# Fitting a minibinder to a PepSY domain

The binder covers a surface where a helix of the target presents leucine and phenylalanine beside a strand rich in aromatic and charged side chains, with a polar loop nearby. The target is a PepSY domain-containing protein from Candidatus Altarchaeales.

Target sequence, possibly a single domain: MEKLKFADAKNIVAENLKALFNVGEFEITYVEEKEDVWKINAEFKEITSTGKRYTSALFGIDAITGEVKEFRKDYMGRF

Starting minibinder, 70 residues: SSEYEYEVLEEKELSEEEAQEILRDALNVRLVRFEGKPAFESDMEDGNIYLLPRKKGGRWKLVKVRRRLQ

Here is the predicted structure of the unmutated complex.
């Protein structure tokens, strides 16, 4: 059974950002694989009911199962 | 990542669009465990805290909560 590669983990990030936040464009700003977990941070712009925001989202993805085990989305500022 | 005990104040069902709006509008969203299942904890600008455990079929449940001291 092969572990997920970065491309697989990035696809999971993209799928979650689209499904949960309707985000279609993002920049990967951090990538690390440790102990069978892909840690990936994405930064992106989004439009909320209160305005335009610059946002980061950190994903911890199980490299064996593809499960999102850790997630944190944080407001960074307005633009 | 943190786990809290929560006091449930309200519950209601949300459409996919309504859930997305809450998740986007939140100042902070974290994956937590609620009643043994994963849920998104959303800290709102007005001070409200919502948990959004995903329901089957694309419907969401919004659980308005208060964090309990441990």

The binder's first helix lies against target Leu20 and Phe21, and its second strand pairs with the backbone of target Phe71 and Lys73. All structures here are predictions, and every binding outcome is computed from them rather than measured.

Each variant is built on, and compared with, the working design, the best so far. Residues belong to the binder unless marked as the target's.

## Ile22→Val + Leu27→Pro

Ile22 has no steady target contact, while Leu27, in a loop, shares a backbone hydrogen bond with target Tyr75. What do valine and proline do here?

Predicted affinity increases greatly, and both mutations are kept. Pro27 retains the bond and rests against target Tyr75, while Arg24 shifts from target Phe21 to target Glu46 and Thr48. Val22 stays out of contact. Proline may stiffen the loop in a useful shape, though its effect is not isolated.

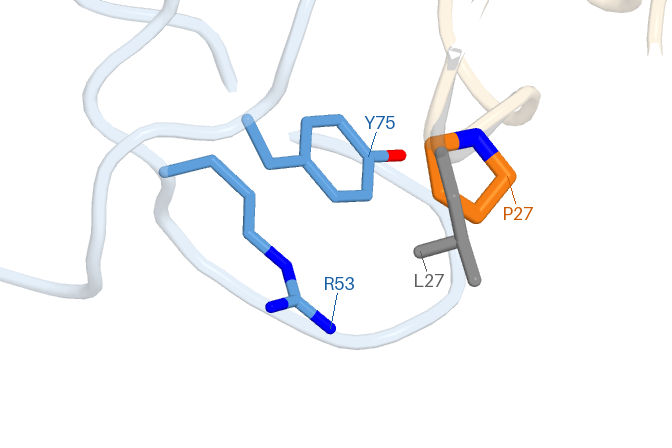
Leu27→Pro near target Arg53 and Tyr75, with the old side chain gray, the new one orange and target residues blue. In every panel, a dashed line is a polar contact in that particular model; only those that persist from model to model count as bonds in the text.

## Asp25→Thr + Pro27→Leu

Asp25 hydrogen-bonds to the side chain and backbone of target Ser49, and Pro27 lies against target Tyr75. How do threonine and leucine compare?

Computed binding goes down sharply. Leu27 still touches target Tyr75, but Thr25 makes neither bond to target Ser49. Losing that polar anchor, proline's rigidity, or both could be responsible.

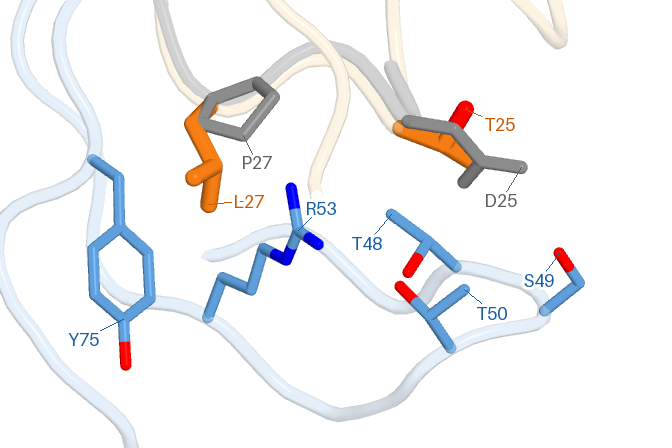
Asp25→Thr + Pro27→Leu beside target Ser49, Arg53 and Tyr75.

## Val29→Trp + Trp60→Phe

Val29 sits on the paired strand against target Phe71 and Lys73, and Trp60 touches target Leu20. What follows from enlarging one and shrinking the other?

The pair is expected to hurt badly. No reliable bound arrangement emerges; tryptophan may be too bulky for position 29.

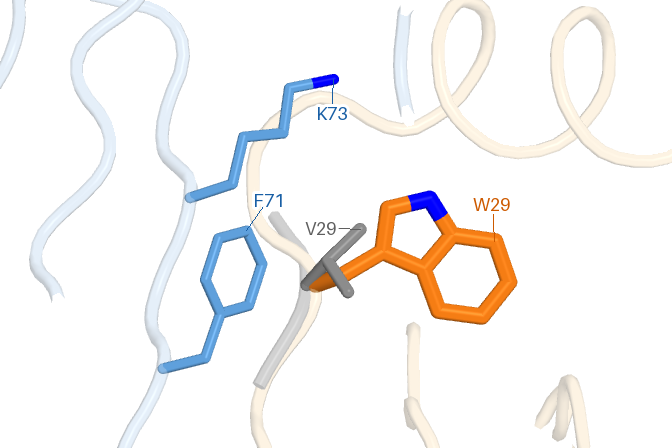
Val29→Trp laid onto the working design's pose, with target Phe71 and Lys73.

## Asn28→Glu + Phe40→Tyr

Asn28 only grazes target Lys73 and Asp74, while Phe40 covers target Leu20 and Phe71. What do an added charge and a hydroxyl bring?

They are predicted to strengthen binding, and both enter the working design. Glu28 forms a salt bridge with target Arg72, plausibly outweighing repulsion from nearby target Asp74. Tyr40 preserves the aromatic packing. Either mutation could contribute.

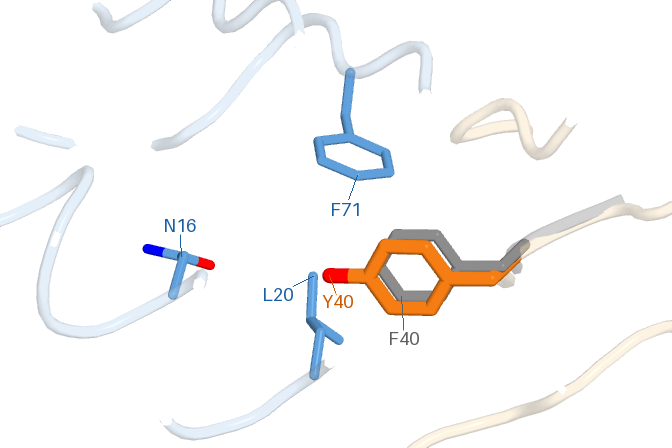
Phe40→Tyr among target Asn16, Leu20 and Phe71.

## Gln20→Phe + Val29→Thr

Gln20, on the helix, hydrogen-bonds to the backbone of target Lys18 and Ala19; Val29 contacts target Phe71 and Lys73. What if the first turns nonpolar and the second polar?

Predicted affinity decreases steeply, and the binder's placement becomes uncertain. Phenylalanine cannot supply glutamine's hydrogen bonds, and threonine's hydroxyl may suit the aromatic patch poorly.

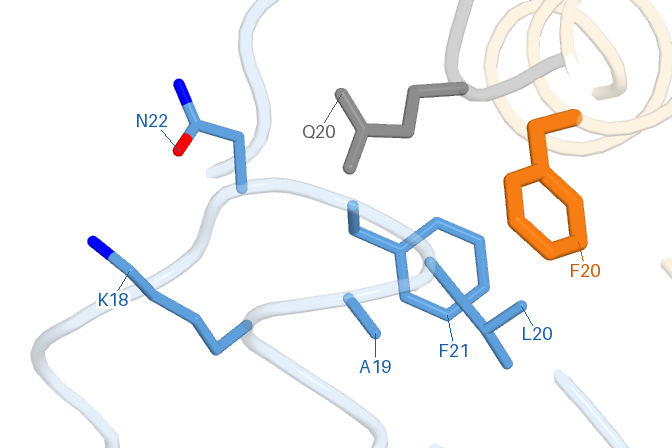
Gln20→Phe beside target Lys18 through Asn22.

## Arg24→Val + Ala26→Ile

Arg24 lies across target Glu46 and Thr48, and Ala26 bonds through its backbone to target Lys73. How do two branched hydrophobic residues fare?

They are predicted to weaken binding greatly, leaving no dependable model of the complex. Branching close to the backbone might disturb the end of the helix and the following loop.

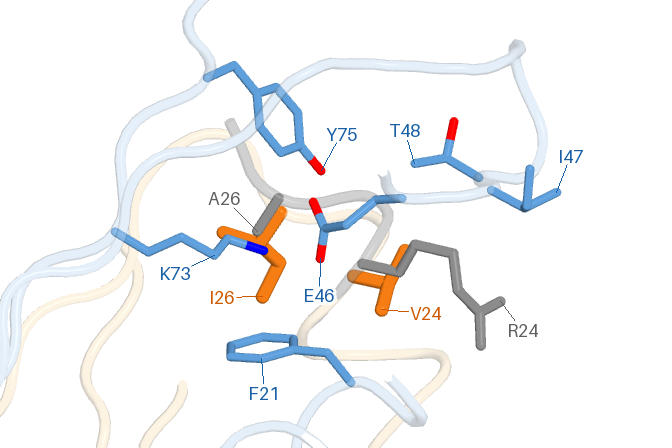
Arg24→Val + Ala26→Ile near target Glu46, Thr48 and Lys73.

## Arg24→Glu + Arg30→Tyr

Arg24 touches target Glu46, whereas Arg30 lies against a like charge, target Arg72. What happens when both binder arginines are replaced?

Computed binding goes far down, and the docking is unresolved. Glu24 may repel target Glu46, overwhelming any relief at position 30.

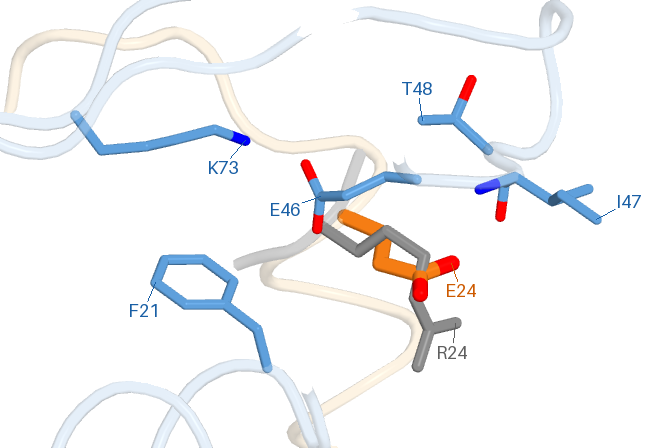
Arg24→Glu laid onto the working design's pose, near target Glu46 and Thr48.

## Gln20→Lys + Leu51→Phe

Gln20 bonds to target Lys18 and Ala19 and touches target Leu20 and Phe21; Leu51 makes no lasting target contact. Do lysine and phenylalanine change matters?

Predicted affinity decreases a great deal. Of those two bonds, Lys20 keeps only the one to target Ala19, and Leu23 and Arg24 lose packing contacts. The helix may be seated less well, through either mutation.

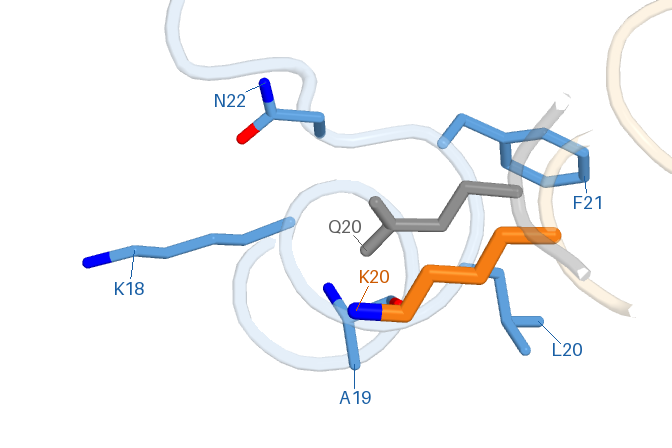
Gln20→Lys with target Lys18, Ala19 and Leu20.

## Asp25→Leu + Val29→Leu

Asp25 bonds to target Ser49, and Val29 meets target Phe71 and Lys73. What does leucine do at both sites?

It is expected to hurt severely, with no trustworthy placement of the binder. Leucine's side chain cannot hydrogen-bond to serine, and it may suit the strand less well than valine.

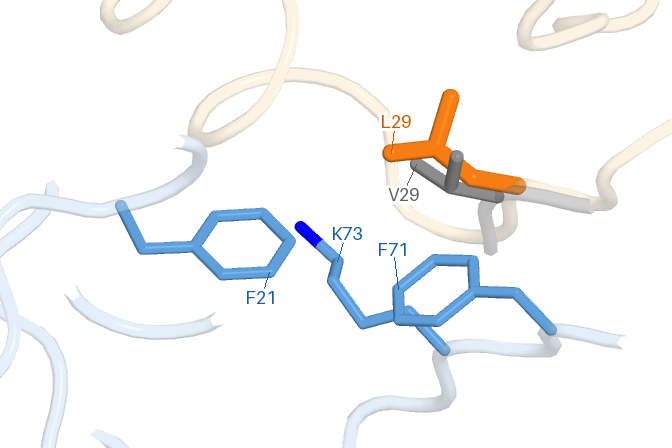
Val29→Leu near target Phe21, Phe71 and Lys73.

## Ala26→Ser + Arg30→Lys

Ala26 reaches target Lys73 through its backbone, and Arg30 leans on target Arg72. Do serine and lysine make a difference?

Predicted affinity is about the same, so the working design stands. Ser26 keeps the backbone bond, while Lys30 loses the packing but remains near the like charge. That packing seems to matter little.

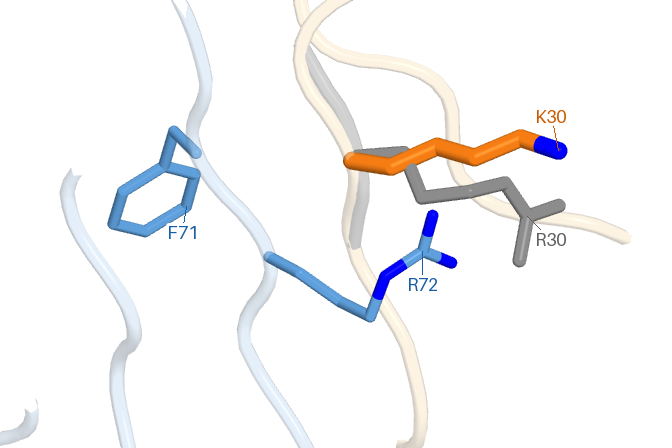
Arg30→Lys beside target Phe71 and Arg72.

## Glu16→Met + Trp60→Tyr

Glu16 brushes target Ala19, and Trp60 rests on target Leu20. What comes of methionine and a smaller ring?

Computed binding holds roughly level, and neither mutation is kept. Both new residues only skim those same partners, suggesting that these positions are peripheral.

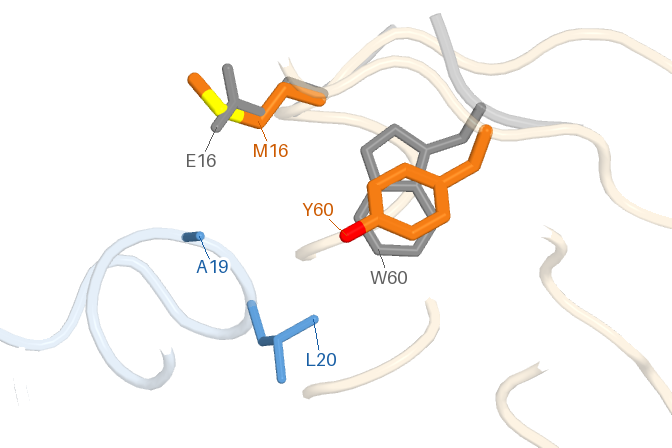
Glu16→Met + Trp60→Tyr with target Ala19 and Leu20.

## Ala26→Tyr + Val29→Gln

Ala26 and Val29 both bond to target Lys73 through their backbones, and Val29 also touches target Phe71. How are a large ring and a polar amide received?

This variant is predicted to weaken binding markedly, and its bound position is unclear. Tyrosine may crowd the loop, or glutamine may bury unsatisfied polar atoms.

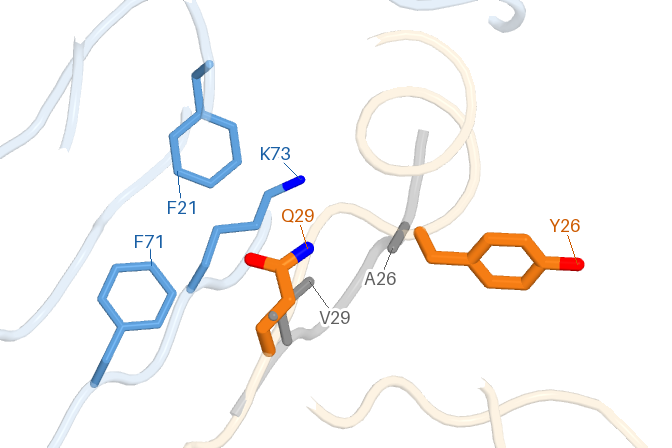
Ala26→Tyr + Val29→Gln laid onto the working design's pose, with target Phe21, Phe71 and Lys73.

## Pro27→Glu + Val29→Ile

Pro27 sits against target Tyr75, and Val29 against target Phe71 and Lys73. What about a flexible acid in the loop and an extra carbon on the strand?

Computed binding goes down substantially. Ile29 keeps valine's contacts and adds target Phe21, but Glu27 loses the packing with target Tyr75, and Arg24 leaves target Glu46 and Thr48. Removing proline looks the likelier cause.

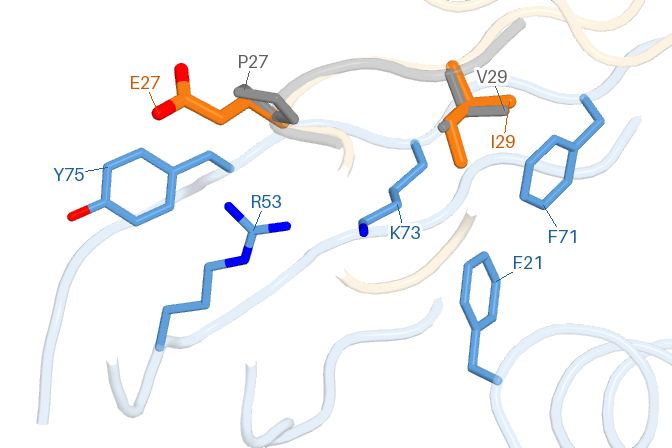
Pro27→Glu + Val29→Ile near target Phe21, Phe71 and Tyr75.

## Ala26→Phe + Tyr40→Leu

Ala26 has a backbone bond to target Lys73, and Tyr40 spans target Leu20 and Phe71. What if one gains a ring and the other loses it?

Predicted affinity decreases sharply. Phe26 loses the bond, Leu40 reaches only target Phe71, and Gln20 and Val29 also shed contacts. Both a displaced loop and thinner hydrophobic cover are plausible causes.

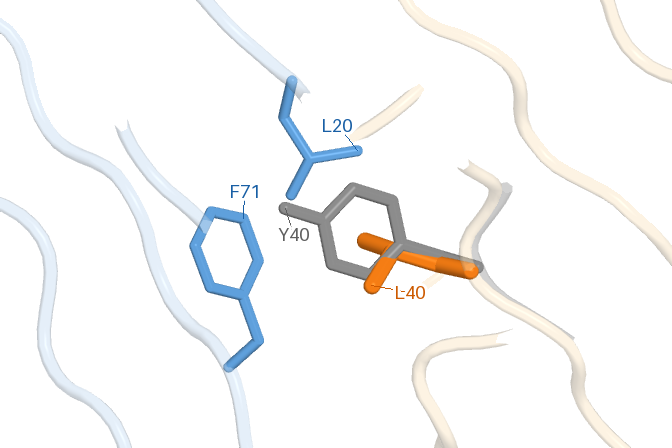
Tyr40→Leu with target Leu20 and Phe71, the old binder laid onto the new pose.

## Leu23→Phe + Ser42→Ala

Leu23 faces target Leu20 and Phe21 from the helix; Ser42, on the third strand, has no steady target contact. How do phenylalanine and alanine perform?

Computed binding goes up, and both are carried forward. Phe23 keeps leucine's partners, and Ala42 remains out of contact. The ring may fill the hydrophobic patch better, but the contacts do not settle which mutation matters.

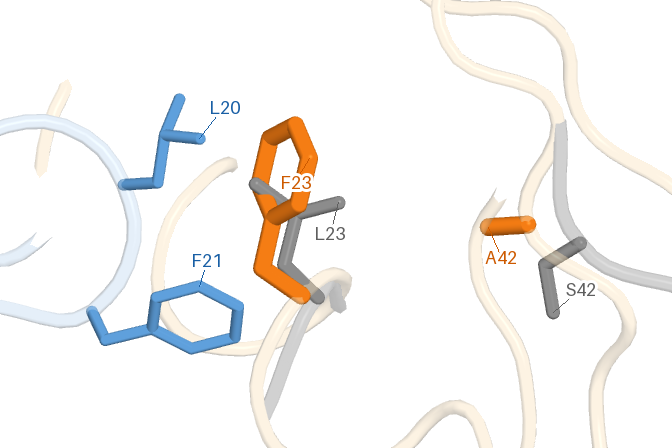
Leu23→Phe + Ser42→Ala with target Leu20 and Phe21.

## Asp25→Ser + Tyr40→Phe

Asp25 holds target Ser49, and Tyr40 covers target Leu20 and Phe71. What is the effect of trimming both?

The pair is predicted to weaken binding greatly. Phe40 keeps the packing, but Ser25 no longer reaches target Ser49. That loss is the likelier explanation, though tyrosine's hydroxyl may also count.

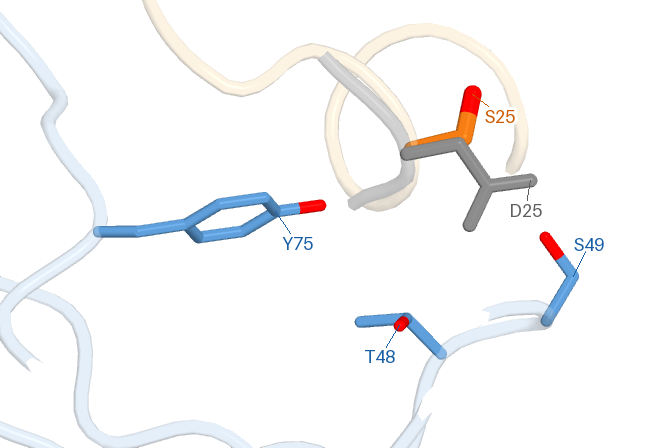
Asp25→Ser beside target Thr48, Ser49 and Tyr75.

## Arg24→Leu + Glu28→Ser

Arg24 touches target Glu46, and Glu28 forms a salt bridge with target Arg72. What happens with neutral replacements?

They are expected to hurt considerably. Leu24 contacts target Glu46 and Thr48, and Ser28 hydrogen-bonds to target Arg72 and Asp74, but the salt bridge is gone. Neutral contacts apparently do not replace complementary charges here.

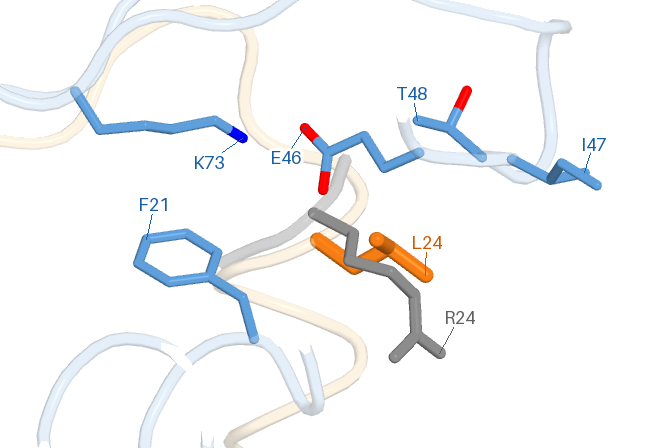
Arg24→Leu near target Phe21, Glu46 and Thr48.

## Ser2→Glu + Val29→Ile

Ser2 makes no lasting target contact, while Val29 meets target Phe71 and Lys73. How do glutamate and isoleucine fare with Pro27 in place?

Predicted affinity is essentially unchanged, and neither is adopted. Glu2 stays clear of the target, and Ile29 reproduces valine's contacts. This suggests that Pro27→Glu drove the earlier loss.

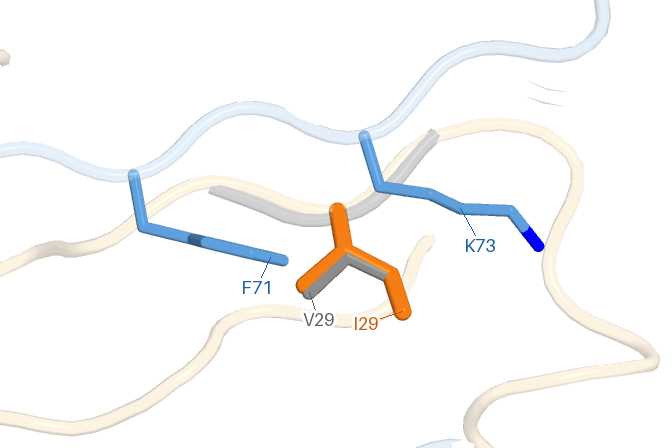
Val29→Ile against target Phe71 and Lys73.

## What the predictions favor

The best design carries Ile22→Val + Leu23→Phe + Leu27→Pro + Asn28→Glu + Phe40→Tyr + Ser42→Ala. Its interface is confidently modelled, and its predicted binding is far stronger than the starting design's.

Final sequence: SSEYEYEVLEEKELSEEEAQEVFRDAPEVRLVRFEGKPAYEADMEDGNIYLLPRKKGGRWKLVKVRRRLQ

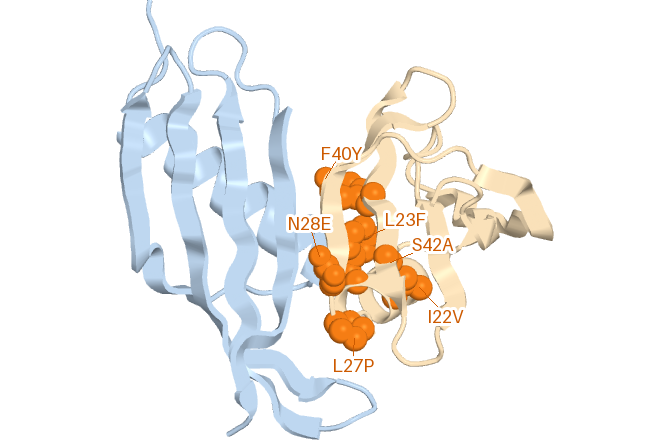
The final complex, with the target pale blue, the binder pale orange and side chains that differ from the start as orange spheres.

The predictions favor aromatic residues at binder positions 23 and 40, covering target Leu20, Phe21 and Phe71. Alongside them, positions 27, 29 and 31 pair with the target's strand, with proline preferred at 27 and valine or isoleucine at 29. Polar residues surround this core: Gln20 bonds to the target helix's backbone, Asp25 holds target Ser49, Arg24 lies against target Glu46, and Glu28 pairs with target Arg72.

Positions 16, 30 and 60 tolerate some change. Because mutations come in pairs, individual preferences remain inferences. Still, the predictions argue against large residues at 26, polar or oversized ones at 29, replacing Gln20 or Pro27, and removing the charges at 24, 25 and 28.